# Minibinder design against a putative signal peptide protein from Legionella israelensis

Target sequence: MIQKNKKRSWLSAFFIMAVLSETNSYAFTQDPDIKIGNRVYTLSQLKKQFKPVKVTVFHNPAYANEKKEYCAFPLNPILSKLLDVDFNQKNSEQVLLVDTLDDYLSQIPIPHFTTKGRAYLAYREVPGTISEKYRTKDGFWSYVTKDGKKVNPGPYYIIWDNSSTYPTGWPYQVVSMSIVNKNP

Starting binder sequence: MARFRATLRRDGEEYAHDYLSKSDRPIVHVDARYFDEVIVRNLDTGKRYRLPPDAEHRDIAALVEI

In silico complex, binder last:
């Protein structure tokens, strides 16, 4: 679609030229890719295999004490089916390595997915719950602040239902997940 | 890749998260206004960084080496 016939100068030219046609970029944000292990999935492909739910997060650590509501997949079924994680293994030394759009790679110990609460892979905030002041141009997210700049936390965001005791391990701008062994 | 540890404090509690970075620049995925203190340490070099303590401008501040 628009992405491919303009991909050579896509990102920079598209944003400059598309001020009035930001809705025409829906193909880039409506069905975003994520690499899980060695395979790339689209949101549509994930929805065929996993059922999304609505998740209310009362304290997201990337937003100053604001309630947020997400459309998201429970993460553990994805890790089990697509990365072969065995959540019954005692004392696992595996780590979920989460790559993002910036230089940040989160390392989430696999045991945290059974000890810290429930994790979810969010792909947007619930329609109608995003404050107009902070709504991203794609309409799916509230901006986060990084290095003094407002950035879109998409395309995927790992969130938890227990921020009061686990306010870490919430990478945003997620594009890849894989399993690695923890280095001693 | 560089190895980092983020140490976050809020309401007398402390949380730590180890992460990697493709550069030696410290990054966090948290809002400074949510936490009383954010310290990042490069585990390879020993360099330490913090978000400035000025809560009025913490949402626009970058990590500063200490």
């Amino acid at each position: 679609m628009i992405q491919k016939n303009k991909k050579r100068s896509w990102l920079s030219a598209f944003f400059i030229m598309a001020v009035l046609s930001e809705t025409n970029s829906y193909a880039f944000t409506q069905d975003p890719d994520i690499k899980i292990g060695n395979r790339v999935y689209t949101l549509s492909q994930l929805k065929k295999q996993f059922k999304p739910v609505k998740v209310t997060v009362f304290h997201n650590p990337a937003y100053a004490n604001e309630k947020k509501e997400y459309c998201a997949f429970p993460l553990n079924p994805i890790l089990s089916k697509l990365l072969d994680v065995d959540f019954n293994q005692k004392n696992s030394e595996q780590v979920l390595l989460v790559d993002t759009l910036d230089d940040y790679l989160s390392q989430i110990p696999i045991p945290h997915f059974t000890t810290k609460g429930r994790a979810y892979l969010a792909y947007r905030e619930v329609p109608g719950t995003i404050s107009e002041k902070y709504r991203t141009k794609d309409g799916f997210w509230s901006y986060v602040t990084k290095d003094g700049k407002k950035v879109n936390p998409g395309p995927y965001y790992i969130i938890w239902d227990n921020s009061s005791t686990y306010p870490t391990g919430w990478p945003y701008q997620v594009v890849s997940m894989s399993i690695v062994n923890k280095n001693p | 890749m560089a190895r980092f540890r983020a140490t976050l404090r809020r309401d007398g509690e402390e949380y730590a998260h180890d992460y990697l970075s493709k550069s030696d620049r410290p990054i966090v995925h948290v809002d400074a206004r949510y936490f009383d203190e954010v310290i990042v340490r490069n585990l390879d070099t020993g360099k330490r960084y913090r978000l400035p303590p000025d809560a009025e401008h913490r949402d626009i501040a970058a990590l500063v080496e200490i």

None of these binders was made or tested; all structures and binding effects are predictions.

## 1. Met1Val, Tyr19Met and His29Ile

In terms of predicted binding, Met1Val, Tyr19Met and His29Ile made the binder far inferior to the reference (the best design so far, initially the starting sequence). The variant could not be placed reliably on the target. Binder Met1 had rested against target Leu105, and binder Tyr19 against target Tyr104. Binder His29 had hydrogen-bonded to target Asp102 and the Tyr172 backbone, which an isoleucine side chain cannot do.

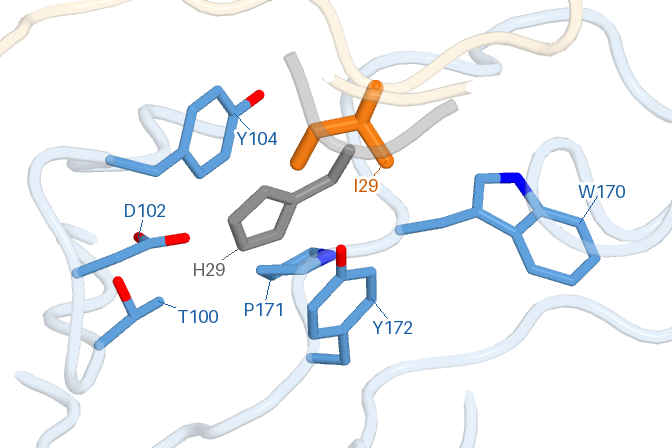
His29Ile near target Asp102, Tyr104 and Tyr172, with the old side chain gray, the new one orange and target residues blue. The close-ups each come from a single predicted structure, whose polar contacts are dashed; the text counts only contacts that most of the models share.

## 2. Tyr15Gly and Asp59Ile

The model suggested that Tyr15Gly with Asp59Ile left affinity lower than before. On the binder's second strand, Tyr15 had covered target Thr165 and Pro167 and hydrogen-bonded to the Ser164 backbone. Glycine kept no lasting contact and tends to destabilize strands, which may have outweighed the new contact between binder Ile59 and target Thr145.

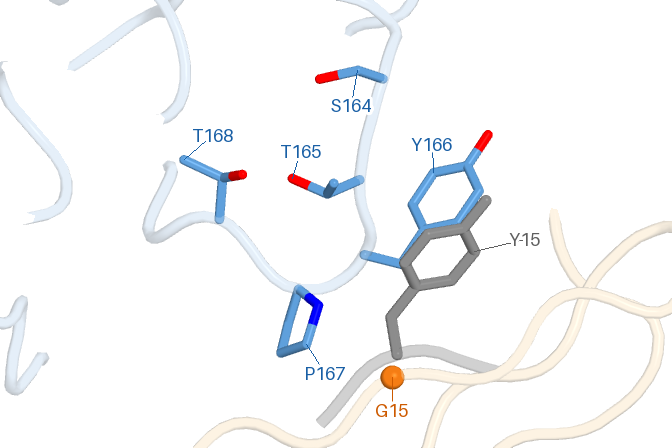
Tyr15Gly beside target Ser164, Thr165 and Pro167.

## 3. Ile27Val and Asp31Glu

Ile27Val with Asp31Glu was predicted to leave complex formation essentially unaffected. In the binder's loop, the shorter Val27 only grazed target Asp102 and Tyr104. Binder Glu31 stayed against target Ala62 but lost the backbone hydrogen bond to Pro61. These losses seemed tolerable, but the reference was retained.

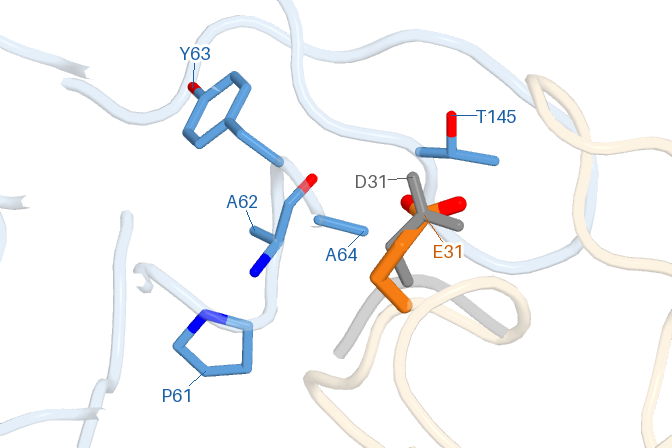
Asp31Glu beside target Pro61, Ala62 and Ala64.

## 4. Ala16Trp and Asp18Asn

Predicted affinity (Ala16Trp, Asp18Asn): a decline from the reference. Before and after, binder strand positions 16 and 18 merely brushed target Thr168 and Gln107, respectively, so tryptophan's bulk added little. Hydrogen bonds shifted around binder Ser21 and Lys22, but the contacts offered no clear explanation.

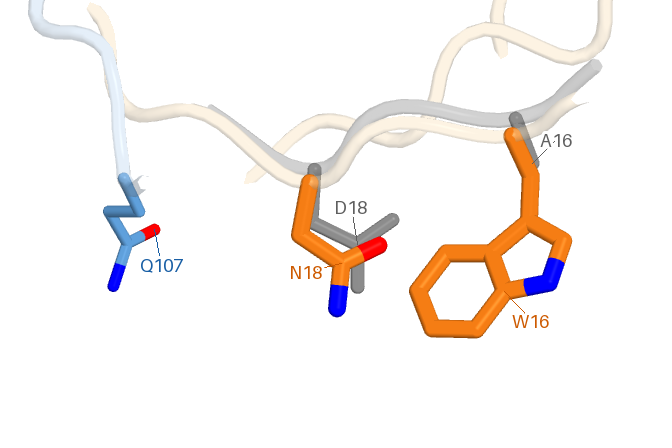
Ala16Trp and Asp18Asn, with target Gln107.

## 5. Ala16Lys and Phe35Met

For target binding, Ala16Lys and Phe35Met were expected to put the binder on par with the reference, which stayed in place. Binder Lys16 made no persistent contact. Binder Phe35 had touched target Pro61 and Pro167, while methionine kept only Pro167. Gains elsewhere, including binder Val28 against target Tyr104, may have compensated.

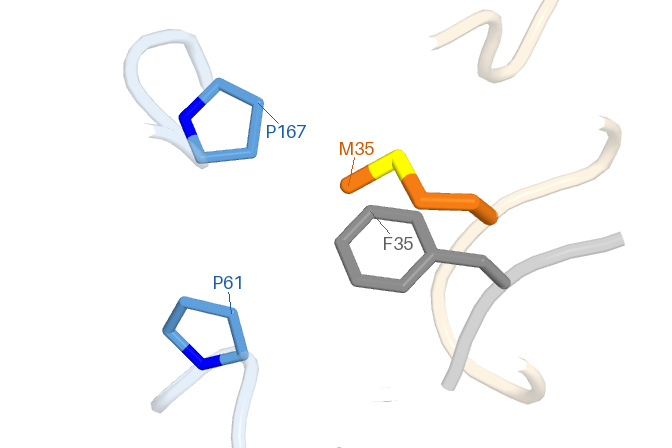
Phe35Met with target Pro61 and Pro167.

## 6. Leu20Asn and Tyr34Arg

According to the model, Leu20Asn and Tyr34Arg lowered affinity. Binder Asn20 preserved the backbone pairing with target Leu105 and hydrogen-bonded to Gln107. Binder Arg34 formed hydrogen bonds to target His59 and Asn65 but lacked the tyrosine's contact with Ala64. The new bonds may not have repaid the cost of stripping water from these polar groups.

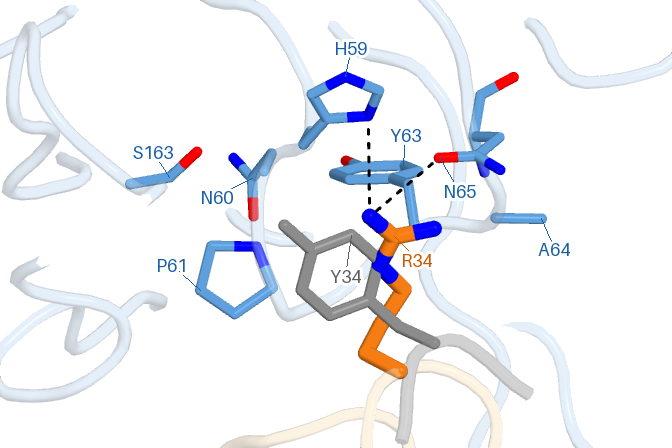
Tyr34Arg near target His59, Pro61 and Asn65.

## 7. Leu20Asn, Asp31Ile and Tyr34Thr

Leu20Asn, Asp31Ile and Tyr34Thr were predicted to strongly disfavor complex formation. No dependable binding arrangement emerged. Binder Asp31 and Tyr34 had both engaged the target loop around Pro61, and their β-branched replacements may have distorted that fit. Leu20Asn, shared with variant 6, was also a suspect.

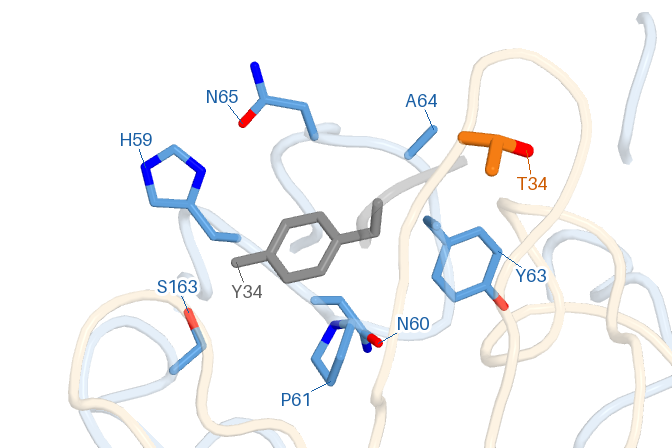
Tyr34Thr, overlaid on the earlier design's pose, near target Pro61, Ala64 and Asn65.

## 8. Leu8Tyr and Tyr15Trp

Predicted affinity (Leu8Tyr, Tyr15Trp): an improvement over the reference. On the binder's first strand, Tyr8 lay against target Thr168, as leucine had. Binder Trp15 covered target Pro167 and Thr168, and the backbone partner of this position moved from target Ser164 to Thr165. Broad aromatic faces plausibly suited this proline and threonine surface. Both replacements entered the reference.

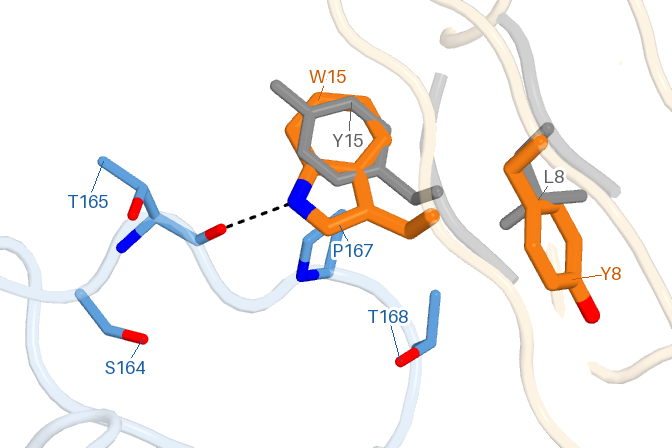
Leu8Tyr and Tyr15Trp beside target Thr165, Pro167 and Thr168.

## 9. Asp18Asn and Val28Thr

In modelled binding, Asp18Asn and Val28Thr left the binder far inferior to the reference. Binder positions 18 and 28 had only marginal contact, before and after, near target Gln107 and Tyr104. Elsewhere, binder Trp15 lost its hydrogen bond to target Thr165, and binder His29 left target Thr100. These small shifts hardly explained so large a drop, although Asp18Asn had also fared poorly in variant 4.

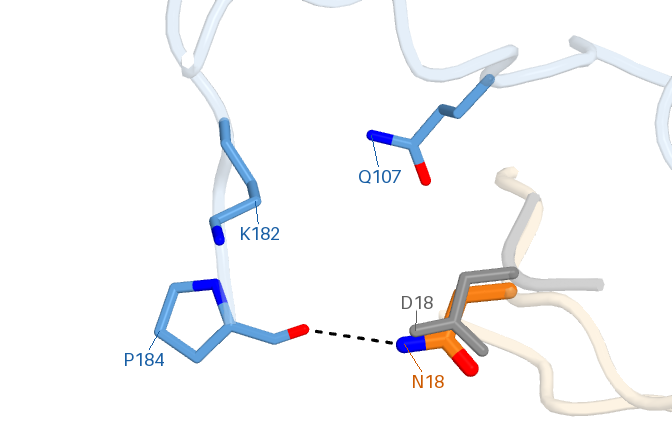
Asp18Asn with target Gln107, Lys182 and Pro184.

## 10. Ile27Val and His29Ile

The model suggested that Ile27Val with His29Ile left affinity much lower than before. Binder Val27 made only glancing contacts. Binder Ile29 still touched target Tyr104 and Tyr172, but lost Thr100 and the hydrogen bonds to Asp102 and Tyr172. Since Ile27Val had been tolerated in variant 3, removing the histidine's polar ring was the likelier cause.

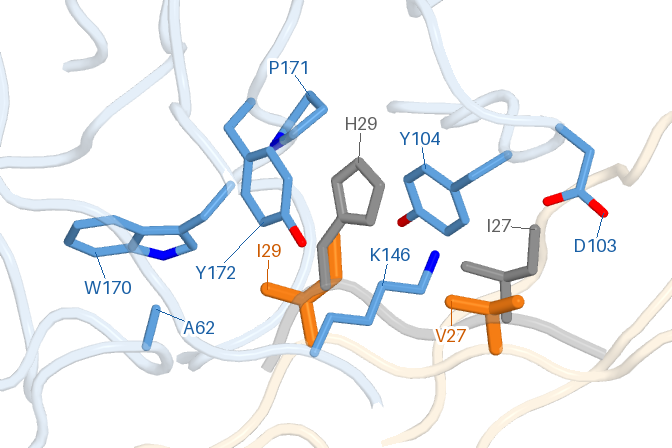
Ile27Val and His29Ile near target Asp103, Tyr104 and Tyr172.

## 11. Tyr19Ile and Arg58Pro

Tyr19Ile and Arg58Pro were predicted to favor complex formation. Binder Ile19 kept the contact with target Tyr104, while binder loop position 58 still had no stable partner. Binder Ala61 gained a backbone hydrogen bond with target Gly148. Isoleucine suits strands and proline stiffens loops, so either could have helped shape the binder. Both were carried forward.

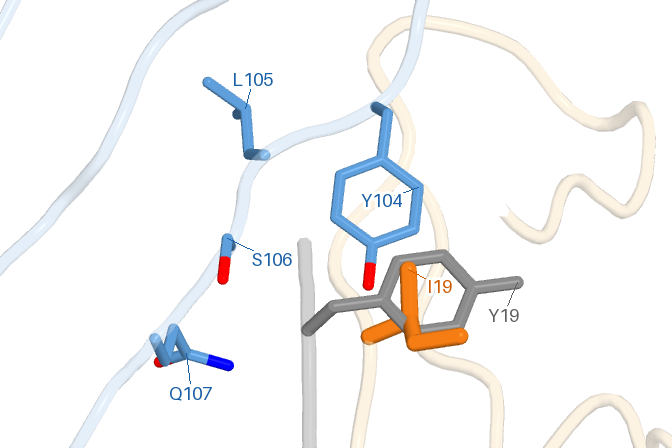
Tyr19Ile beside target residues Tyr104 to Gln107.

## 12. Ala16Thr, Asp24Gly and Tyr34Ser

Predicted affinity (Ala16Thr, Asp24Gly, Tyr34Ser): a gain over the reference. Binder Tyr34 had leaned on target His59, Asn60 and Pro61, whereas serine hydrogen-bonded to the backbone of Pro61, Ala64 and Asn65. Its small size perhaps allowed a closer approach than arginine or threonine had. Binder Thr16 skimmed target Thr168, and binder Gly24 had no steady contact, but either might have contributed through binder shape. All three joined the reference.

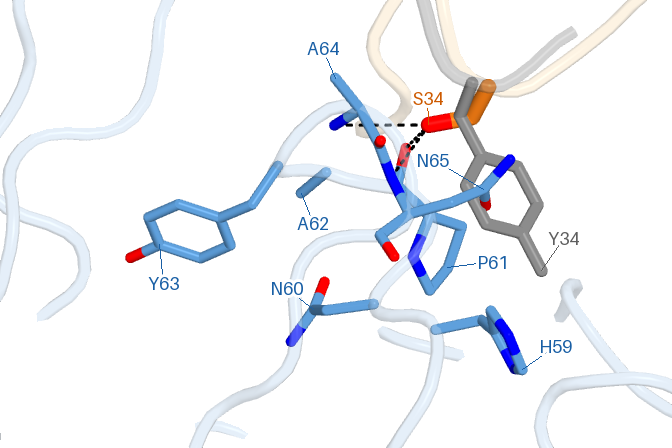
Tyr34Ser beside target Pro61, Ala64 and Asn65.

## 13. Ser21Ile and Phe35Tyr

As a partner for the target, the Ser21Ile and Phe35Tyr variant was predicted to be far inferior to the reference. Binder position 21 moved from grazing target Asp103 to resting against Tyr104, while binder Tyr35 kept target Pro61 and Pro167. Binder Trp15, His17 and Lys22 lost contacts with target Thr168, Ile108 and Thr100, respectively. The added bulk may have shifted the binder, though the size of the drop remained unexplained.

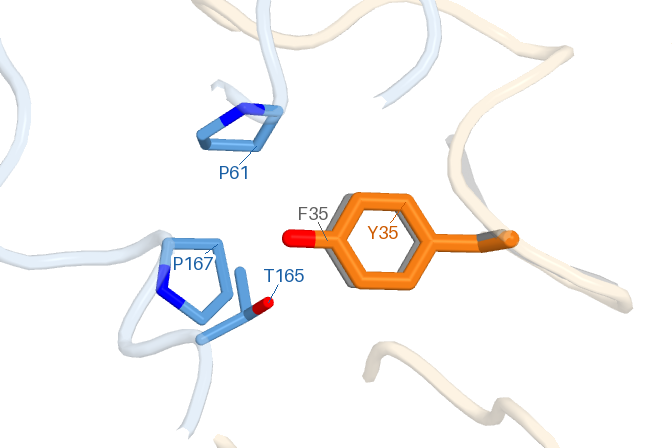
Phe35Tyr with target Pro61, Thr165 and Pro167.

## 14. Trp15His and Lys22Phe

The model indicated that Trp15His with Lys22Phe reduced affinity. The smaller binder His15 retained only target Pro167. Binder Lys22 had formed a salt bridge with target Asp99 and hydrogen bonds to the backbone of Thr100, Asp102 and Asp103. Phenylalanine reached only target Leu105, and its uncharged ring probably suited this acidic patch poorly.

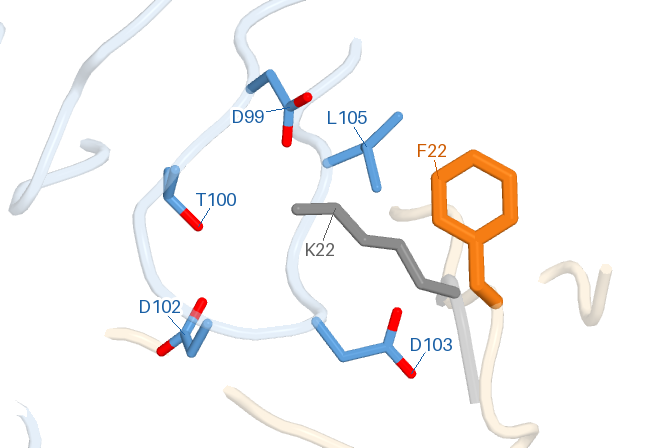
Lys22Phe near target Asp99, Asp102, Asp103 and Leu105.

## 15. Tyr8Lys, Asp31Asn and Asp59Val

Tyr8Lys, Asp31Asn and Asp59Val were expected to disfavor complex formation sharply. The binder's placement became too uncertain to read contacts. Previously, binder Tyr8 had met target Thr168, Asp31 had met target Pro61 and Ala62, and Asp59 had met target Gly148. Each replacement made the binder more positive, but no cause could be isolated.

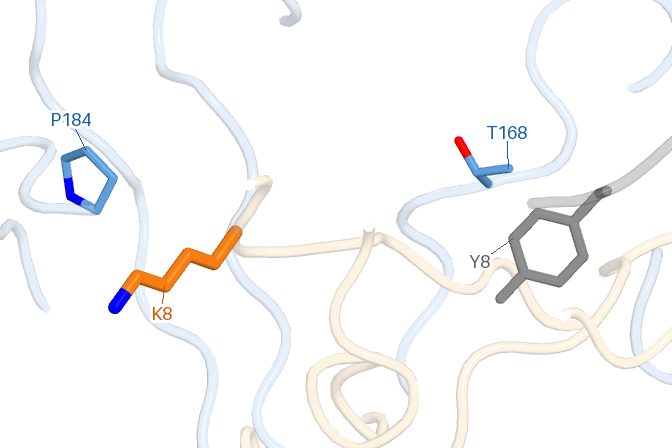
Tyr8Lys, superimposed on the earlier design's pose, with target Thr168 and Pro184.

## 16. Met1Ser and Asp59Phe

Predicted affinity (Met1Ser, Asp59Phe): a decline from the reference. Binder Ser1 lost methionine's hydrophobic contact with target Leu105, and binder position 59 moved from target Gly148 to Lys149. Binder Trp15 also lost target Thr165 and Thr168, suggesting a wider shift in fit.

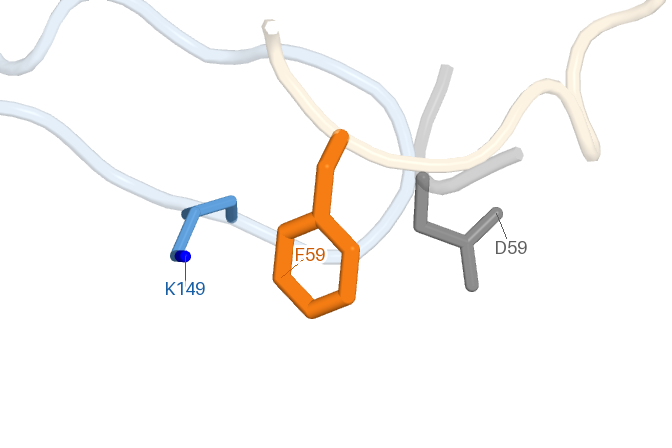
Asp59Phe near target Lys149, with the old binder overlaid on the new pose.

## The final design and the target's preferences

Variant 12 was the best overall, with predicted binding far better than the start. It carried Leu8Tyr, Tyr15Trp, Ala16Thr, Tyr19Ile, Asp24Gly, Tyr34Ser and Arg58Pro.

Final sequence: MARFRATYRRDGEEWTHDILSKSGRPIVHVDARSFDEVIVRNLDTGKRYRLPPDAEHPDIAALVEI

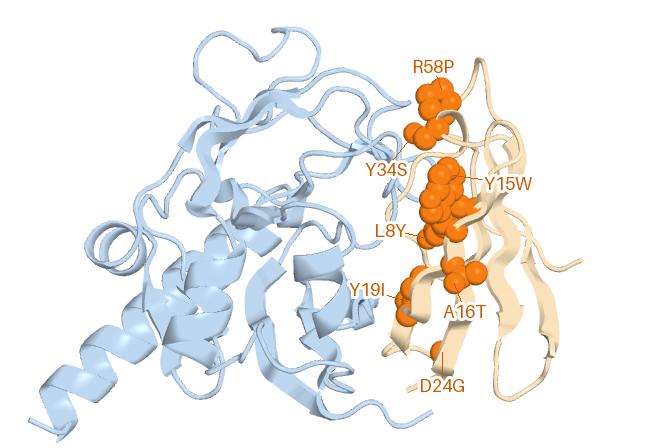
The final complex, with the target pale blue, the binder pale orange and side chains that differ from the start as orange spheres.

Because replacements always came in groups, preferences at single positions remained inferences. The predictions favored a binder strand pairing with target Leu105 and Gln107 through the backbones of Leu20 and Asp18, with hydrophobic Ile19 against target Tyr104 and Met1 against target Leu105. Large aromatics at binder positions 8 and 15 suited the surface around target Pro167 and Thr168.

The target's acidic stretch appeared to want binder Lys22 at Asp99 and binder His29 at Asp102. The target's Pro61 loop was best matched by a small hydrogen-bonding serine at binder position 34, beside Phe35.

The predictions argued against nonpolar side chains at binder positions 22 and 29 and against shrinking position 15. Variants with asparagine at binder position 18 or 20, a hydrophobic residue at 59, or the Ser21Ile and Phe35Tyr pair also fared worse.